# Side-chain changes in a minibinder against metallo-beta-lactamase domain-containing protein 1

Target, metallo-beta-lactamase domain-containing protein 1: MADLSRTARVDVLVEGYVRMPQVAGTVSLIRDADRVVIVDPGMVADRDLILRPLRDLGVRPEDVTDVVVSHHHLDHTLNVALFPVVPVHDFQSVIDGDTFTRRAADGVQLAPSIRLLATPGHTPQDITTLVGTPDDVVALTHLWWTEDGPADDPYSHDRDQLRQQRERVLDLATLVVCAHGAPFRPSSATPR

Starting binder: MRKLTLKELREKFEDFLPEFQKELYDNPSDTGKEPLKALRSFLEWAKENTEKEVFEEFFKIYFV

Here is the predicted structure of the unmutated complex.
Amino acid sequence: MADLSRTARVDVLVEGYVRMPQVAGTVSLIRDADRVVIVDPGMVADRDLILRPLRDLGVRPEDVTDVVVSHHHLDHTLNVALFPVVPVHDFQSVIDGDTFTRRAADGVQLAPSIRLLATPGHTPQDITTLVGTPDDVVALTHLWWTEDGPADDPYSHDRDQLRQQRERVLDLATLVVCAHGAPFRPSSATPR
Amino acid sequence: MRKLTLKELREKFEDFLPEFQKELYDNPSDTGKEPLKALRSFLEWAKENTEKEVFEEFFKIYFV
Repeated sequence: MADLSRTARVDVLVEGYVRMPQVAGTVSLIRDADRVVIVDPGMVADRDLILRPLRDLGVRPEDVTDVVVSHHHLDHTLNVALFPVVPVHDFQSVIDGDTFTRRAADGVQLAPSIRLLATPGHTPQDITTLVGTPDDVVALTHLWWTEDGPADDPYSHDRDQLRQQRERVLDLATLVVCAHGAPFRPSSATPR
Repeated sequence: MRKLTLKELREKFEDFLPEFQKELYDNPSDTGKEPLKALRSFLEWAKENTEKEVFEEFFKIYFV
């Protein structure tokens, strides 16, 4: 597998949470040259929670070139319409307007610094976005809700796949942008 | 009042979704406050009107 270029920038726009019945998935921005990628443009209490941090970074919605969704739960997808019709990348497809192109996500390079990984565990069709920045290799992933795991994700479809893919990602990433909490640096205490 | 079953809750949510999604998708320049508030109210109502286990199974189907 080719080395990941370290030229991207990652910004967390919305830090996710699960406070049942309230939920938000982490919304992130990746930039590298002409690529402007939104990851999981999902559920928020107010769309300005996504739009304001974008505006503060000088990024307009029309500047976005790609959307990546980790999986298709509503809290990770609900606000795709904030962005222009651009390719939406998921586990098995690239969706561009009314065009559906099937392909395996694992190993797909959106840019030299931006790679998709197939990481089933939480769902059978989950992906992680791996991003090379000057300081870190960042995994944007649903393999963890928060830094604390949970170890036995109660919604996981397959505990063994979850463990396998967590171990794979921890071998690759120096920073984890998790799905429902603050980013964290892996340690020996990180649940596997 | 009798607590809803999972089937009944899913049916009510599936009735709610089309207009909610239409409002949110057709108005990309809008802040989305009204439809997003409606979704939050639905989820709060659903939690109050189901047993804990039913709400958690419903929630797992569509969220997280």

All structures and effects on binding were computed rather than measured.

## The surface around target Arg47 and Ala81

The first variant changed binder Glu19 to Ser and Tyr25 to Trp. Glu19 had no stable target contact, while Tyr25 rested against target Ala81. Predicted binding improved, and this became the working design. Trp25 reached target Val80 as well as Ala81, suggesting that the larger ring covered more nonpolar surface, although neither change was tested alone. Binder Asp30 gained a backbone hydrogen bond to target Arg47, and binder Lys60 lost one to target His73.

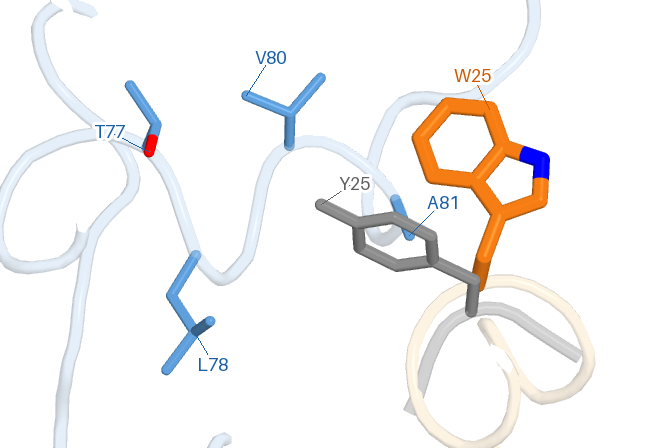
Tyr25 to Trp, with the old side chain in gray, the new one in orange and target Thr77, Leu78, Val80 and Ala81 in blue. In every panel, a dashed line is a polar contact in that particular model; the text follows the consensus of the predictions, so the two can differ.

Binder Leu24 to Ile was paired with Asp30 to Thr. Both original backbones hydrogen-bonded to target Arg47, and Leu24 lay against target Arg47 and Leu78. The variant underperformed the working design in silico. Ile24 no longer reached Leu78, and Thr30 only grazed Arg47. Either loss could explain the result.

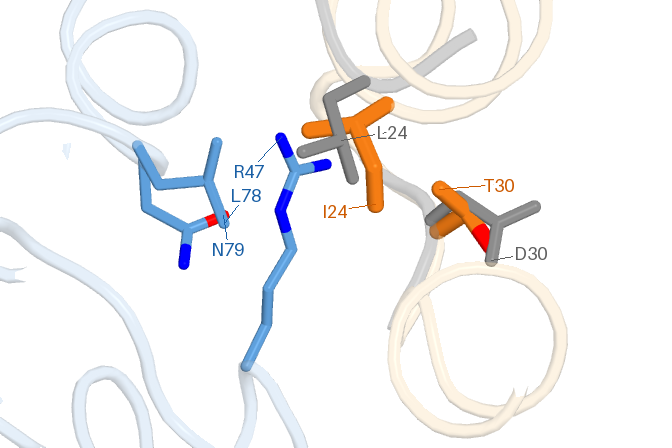
Leu24 to Ile and Asp30 to Thr, beside target Arg47, Leu78 and Asn79.

Binder Asp30 to Trp and Lys33 to Asn replaced, respectively, a backbone partner of target Arg47 and a salt-bridge partner of target Asp46. The calculation disfavored the pair. Asn33 hydrogen-bonded to Asp46 and the Arg47 backbone, but Trp30 made no lasting contact, and binder Leu24, Thr31 and Leu36 lost contacts. A neutral amide probably could not make up for the missing charge pair and disturbed loop.

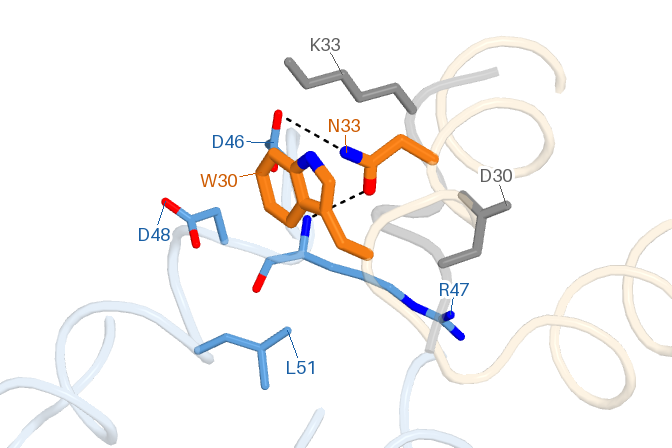
Lys33 to Asn and Asp30 to Trp, near target Asp46 and Arg47.

## Binder helices 2 and 3 and the adjoining loops

The next variant combined binder Arg40 to His, Phe59 to Met and Tyr62 to Met. On the target, Arg40 had touched Gln22, Phe59 had covered Met20, Pro21, Val23 and Tyr155, and Tyr62 had met Leu74 through packing and a backbone hydrogen bond. Predicted binding was greatly reduced. No reliable complex was modelled, so the loss of aromatic packing is only a possible cause.

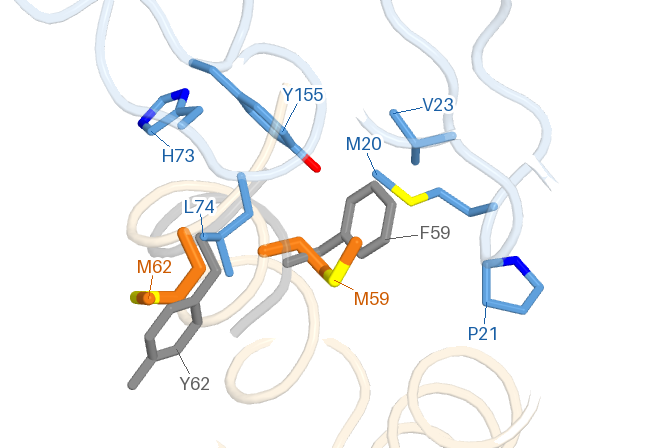
Phe59 to Met and Tyr62 to Met, with target Met20, Pro21, Val23, Leu74 and Tyr155.

Binder Arg40, next to target Gln22, was then changed to Met, together with Phe63 to Lys. Phe63 had sat among target Val23, Met43, Leu74 and Asp75, its backbone bonded to target His73. This variant was strongly disfavored by the calculation, and its placement was uncertain. Burying a charge in that largely nonpolar site could be costly, though Met40 may have contributed.

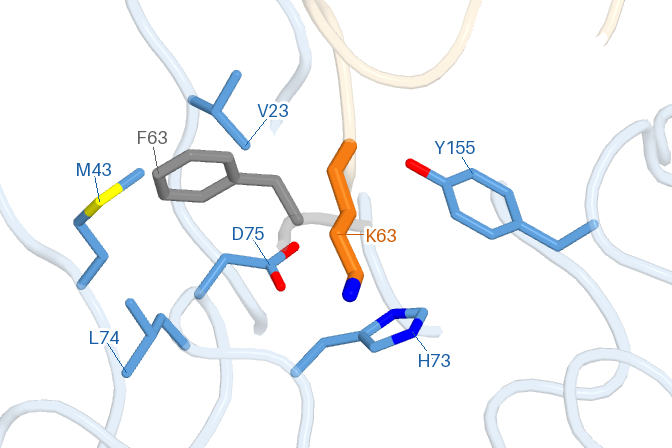
Phe63 to Lys, among target Val23, Met43, Leu74 and Asp75.

Binder Ser41 to Asp altered a helix 2 residue with no persistent target contact. Predicted binding was essentially unchanged, and the working design was retained. Asp41 also stayed clear of the target, which probably explains the tolerance, although binder Glu44 now touched target Pro21.

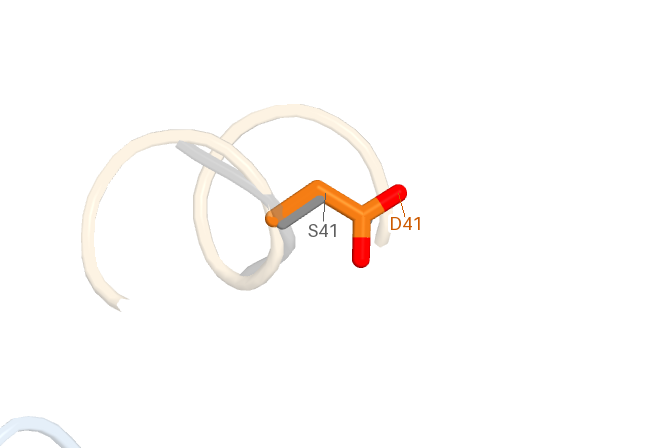
Ser41 to Asp, with no target residue near enough to be drawn.

Binder Pro28 to Gln was combined with Leu43 to Ser. Pro28 had only brushed target Arg47, Ala81 and Leu82, as Leu43 had target Pro21 and Met43. The changes were predicted to weaken binding sharply. Both new residues remained peripheral, but binder Trp25 lost target Val80, and binder Asp30 lost its bond to target Arg47. The proline may have shaped the loop, or the leucine may have supported the binder's core.

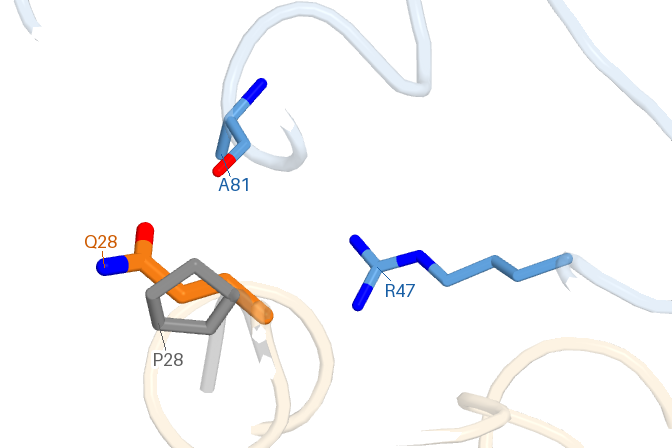
Pro28 to Gln, near target Arg47 and Ala81.

Another variant carried binder Asn27 to Asp, Lys47 to Ile and Phe59 to Arg. The Asn27 backbone had bonded to target Arg47, and Lys47 had bonded to the target Met20 backbone and touched target Pro21. Phe59 had spanned target Met20, Pro21, Val23 and Tyr155. The variant fell far behind in silico and gave no dependable binding geometry. Arginine seems ill suited to that hydrophobic patch, but its effect was not isolated.

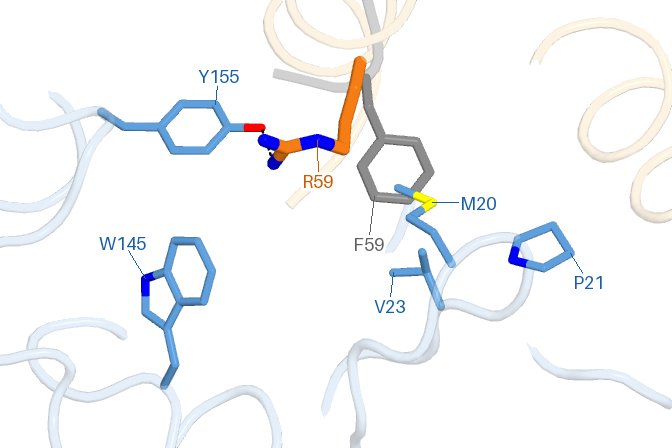
Phe59 to Arg, with target Met20, Pro21, Val23 and Tyr155.

Binder Leu17 to Lys and Pro28 to Leu replaced residues in marginal contact with the target, the former at Leu74 and the latter around Ala81. Predicted binding dropped steeply. Leu28 settled against target Ala81, and Lys17 had no stable contact. As in the Gln28 variant, the Trp25 contact with target Val80 and the Asp30 bond to target Arg47 disappeared. This suggests a structural role for the proline, though both variants carried a second change.

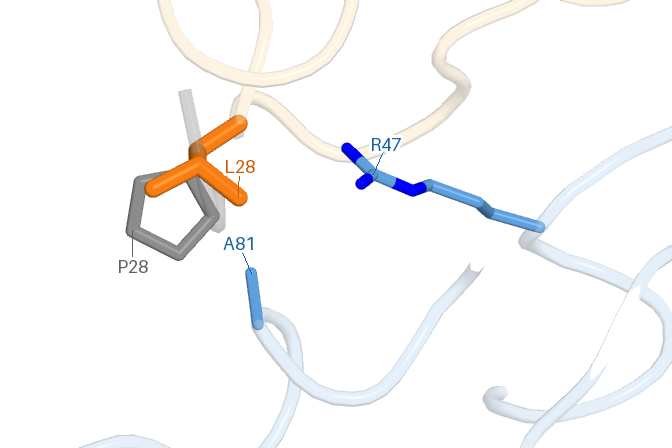
Pro28 to Leu, near target Arg47 and Ala81.

## The patches at target Pro21 and Arg47

Binder Ser41 to Asp, Ala46 to Gly and Lys47 to Trp were made together. Only Lys47 had steadily engaged the target, at Pro21 and the Met20 backbone. The variant outperformed the working design in silico, and all three changes were carried forward. Trp47 gave up the hydrogen bond and lay across both target residues, a nonpolar surface that plausibly suits an indole. Asp41 alone had been neutral, but the effects of Gly46 and Trp47 were not separated. Elsewhere, binder Glu44 reached target Pro21 and binder Lys60 regained its bond to target His73, while binder Trp25 and Val64 lost target Val80 and Val18, respectively.

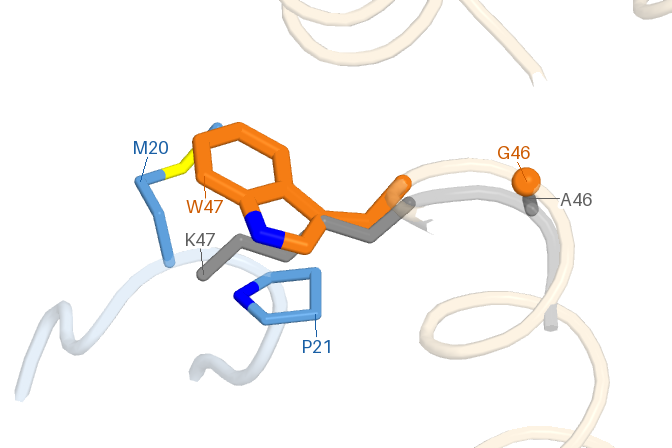
Lys47 to Trp and Ala46 to Gly, with target Met20 and Pro21.

Binder Leu24, which rested on target Arg47 and bonded to it through the backbone, was changed to Trp. The calculation strongly disfavored this single change. Trp24 kept those interactions, added packing with target Leu78 and Asn79, and hydrogen-bonded to the Leu78 backbone. These contacts do not explain the result, though the bulky ring may have introduced strain.

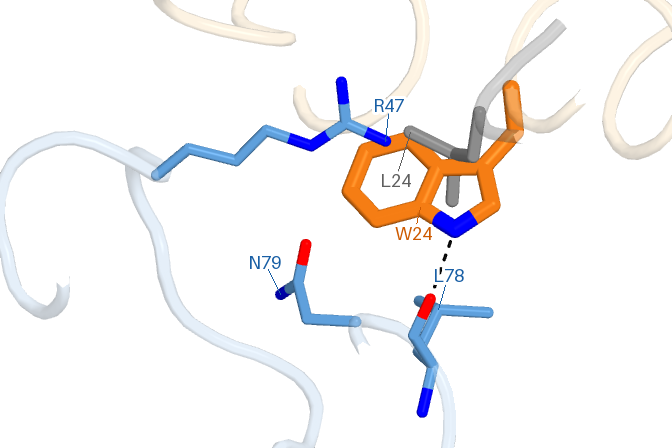
Leu24 to Trp, beside target Arg47, Leu78 and Asn79.

## The binder's C-terminal end and the histidine-rich pocket

Binder Phe13 to Tyr, Lys60 to Arg and Val64 to Leu came next. Phe13 had touched target Leu74, and Lys60 target His73 and Tyr155. The terminal Val64 had leaned on target Trp145 and Tyr155, its backbone bonding to target His71, Asp75, His76, His122 and His142. Predicted binding was much reduced, and the binder could not be placed with confidence. A longer terminal side chain might disturb that network, but any of the changes could be responsible.

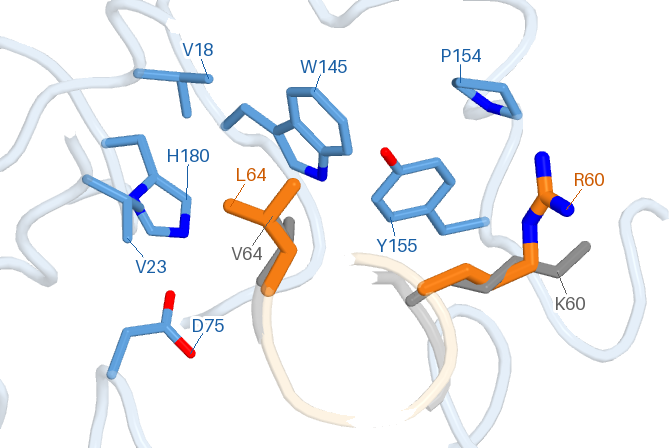
Val64 to Leu and Lys60 to Arg, with target Val18, Asp75, Trp145 and Tyr155.

In binder helix 3, Phe59 to Leu was joined by Lys60 to Tyr and Ile61 to Thr. Phe59 had covered its patch from target Met20 to Tyr155, Lys60 had touched Tyr155, and the Lys60 and Ile61 backbones had bonded to target His73. The variant performed about equally in silico and was not adopted. Leu59 kept only Met20 and Thr61 lost its bond, whereas Tyr60 spread over target Met20, Trp145, Pro154 and Tyr155. The new ring may have compensated for the one removed.

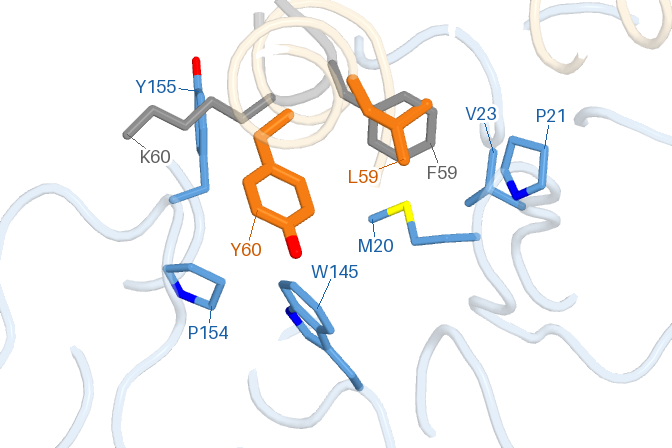
Lys60 to Tyr and Phe59 to Leu, with target Met20, Trp145, Pro154 and Tyr155.

Binder Lys33 to Met and Phe63 to Tyr altered the salt-bridge partner of target Asp46 and the ring lying among target Val23, Met43, Leu74 and Asp75. The pair was predicted to weaken binding greatly. Met33 still touched Asp46 but could not pair with its charge. Tyr63 preserved its contacts, while binder Phe59 lost target Tyr155 and binder Lys60 lost its bond to target His73. The missing salt bridge, a poorly accommodated hydroxyl or both could account for this.

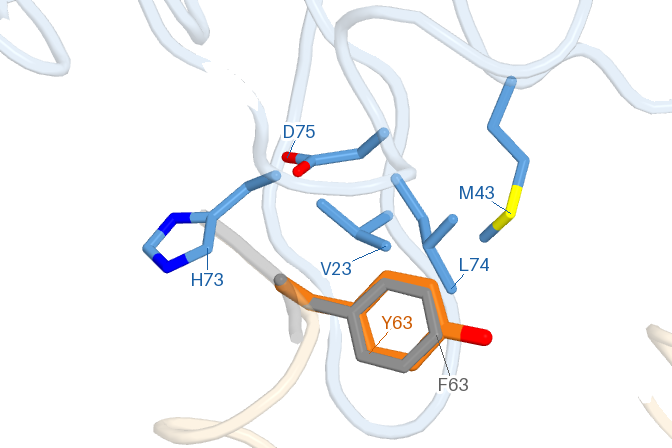
Phe63 to Tyr, among target Val23, Met43, Leu74 and Asp75.

Binder Glu56, which only skimmed target Met20 and Tyr155, was changed to Pro. The calculation showed no clear preference, so Glu56 stayed. Pro56 packed against Met20, and any benefit may have been offset by proline's cost in a helix.

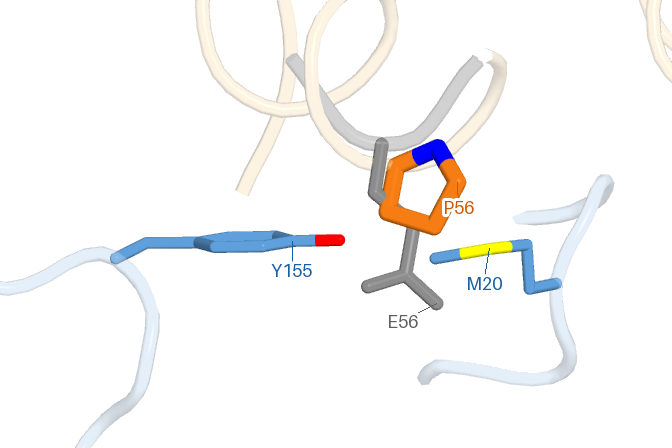
Glu56 to Pro, near target Met20 and Tyr155.

Binder Phe59 to Val replaced only the ring that covered target Met20, Pro21, Val23 and Tyr155. The variant underperformed in silico. Val59 reached Met20 alone, target Val23 shifted its contact from binder Phe63 to Val64, and binder Lys60 lost its bond to target His73. Valine was probably too small for the patch and, unlike Leu59, had no neighboring Tyr60 to compensate.

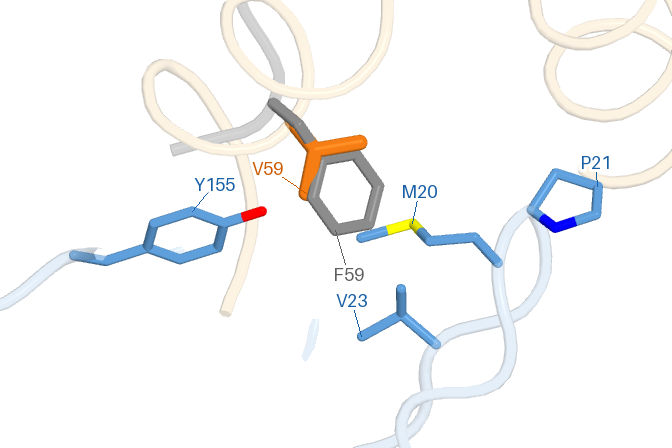
Phe59 to Val, with target Met20, Pro21, Val23 and Tyr155.

Binder Asn27 to His, Phe63 to Tyr and Val64 to Met affected residues that met the target at Arg47, the site around Met43 and the histidine-rich pocket, respectively. Predicted binding fell by a wide margin. His27 kept the backbone bond to Arg47. Met64 added packing with target Val18 and His180 but lost the bond to target His76, and Tyr63 lost that to target His73. Larger side chains may have displaced the terminal backbone.

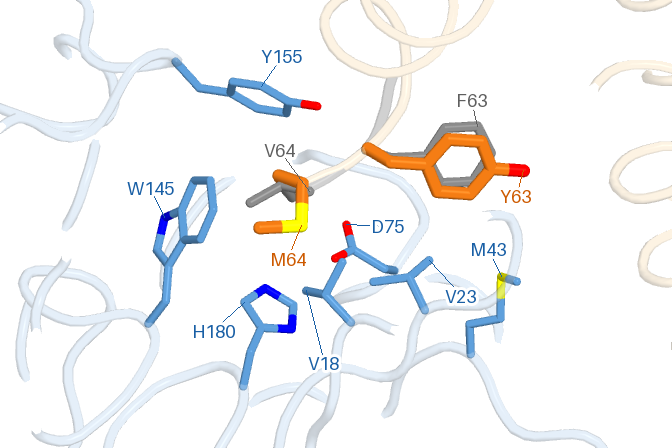
Val64 to Met and Phe63 to Tyr, with target Val18, Met43, Trp145, Tyr155 and His180.

## Binder helix 1 and target Leu78

Binder Phe20, which lay against target Leu78, was changed to Val. This was predicted to strengthen binding and entered the working design. Val20 had no lasting target contact, but binder Leu17 now packed against target Leu74, and binder Leu36 against target Val44. Removing the ring may have let the helices seat more closely.

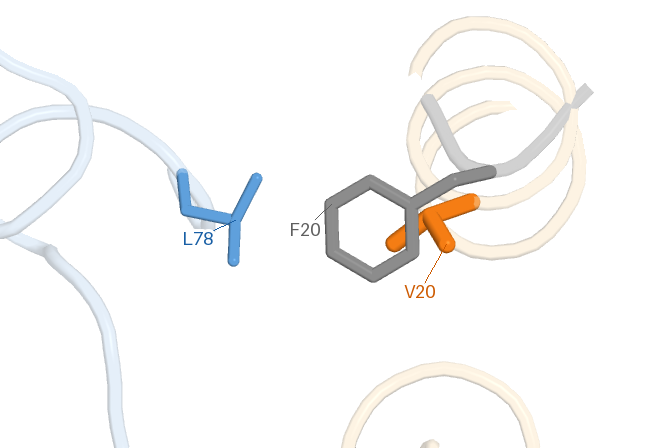
Phe20 to Val, near target Leu78.

## The interface as a whole

The best design carried Glu19 to Ser, Phe20 to Val, Tyr25 to Trp, Ser41 to Asp, Ala46 to Gly and Lys47 to Trp. It far outperformed the start in silico, and its interface was modelled with confidence.

Final binder: MRKLTLKELREKFEDFLPSVQKELWDNPSDTGKEPLKALRDFLEWGWENTEKEVFEEFFKIYFV

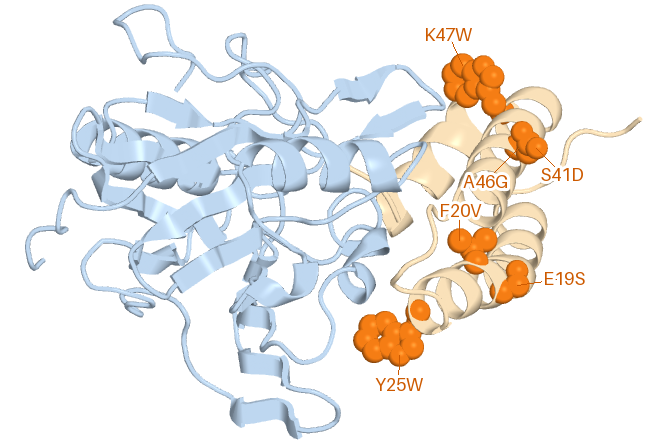
The final complex, with the target in pale blue, the binder in pale orange and side chains that differ from the start as orange spheres.

The predictions favored a binder whose terminal backbone hydrogen-bonded within the target's histidine-rich pocket, with a compact Val64 and a nonpolar Phe63 ring against target Val23, Met43 and Leu74. They favored broad aromatic cover of target Met20 and Pro21, supplied by binder Phe55, Phe59 and Trp47, although only Phe59 was tested alone. Around target Asp46 and Arg47, the preferred designs kept a positive Lys33, a medium-sized Leu24 and backbone bonds from the loop containing Pro28. In binder helix 1, they paired a large ring at position 25, over target Ala81, with a small side chain at position 20.

The clearest things to avoid, by these predictions, were tryptophan at binder position 24 and an uncompensated small residue at 59. Combined changes also argued, less decisively, against charge at 59 or 63, extra bulk at 63 or 64, and replacing Pro28, Asp30 or Lys33. Added contacts alone did not reliably improve predicted binding.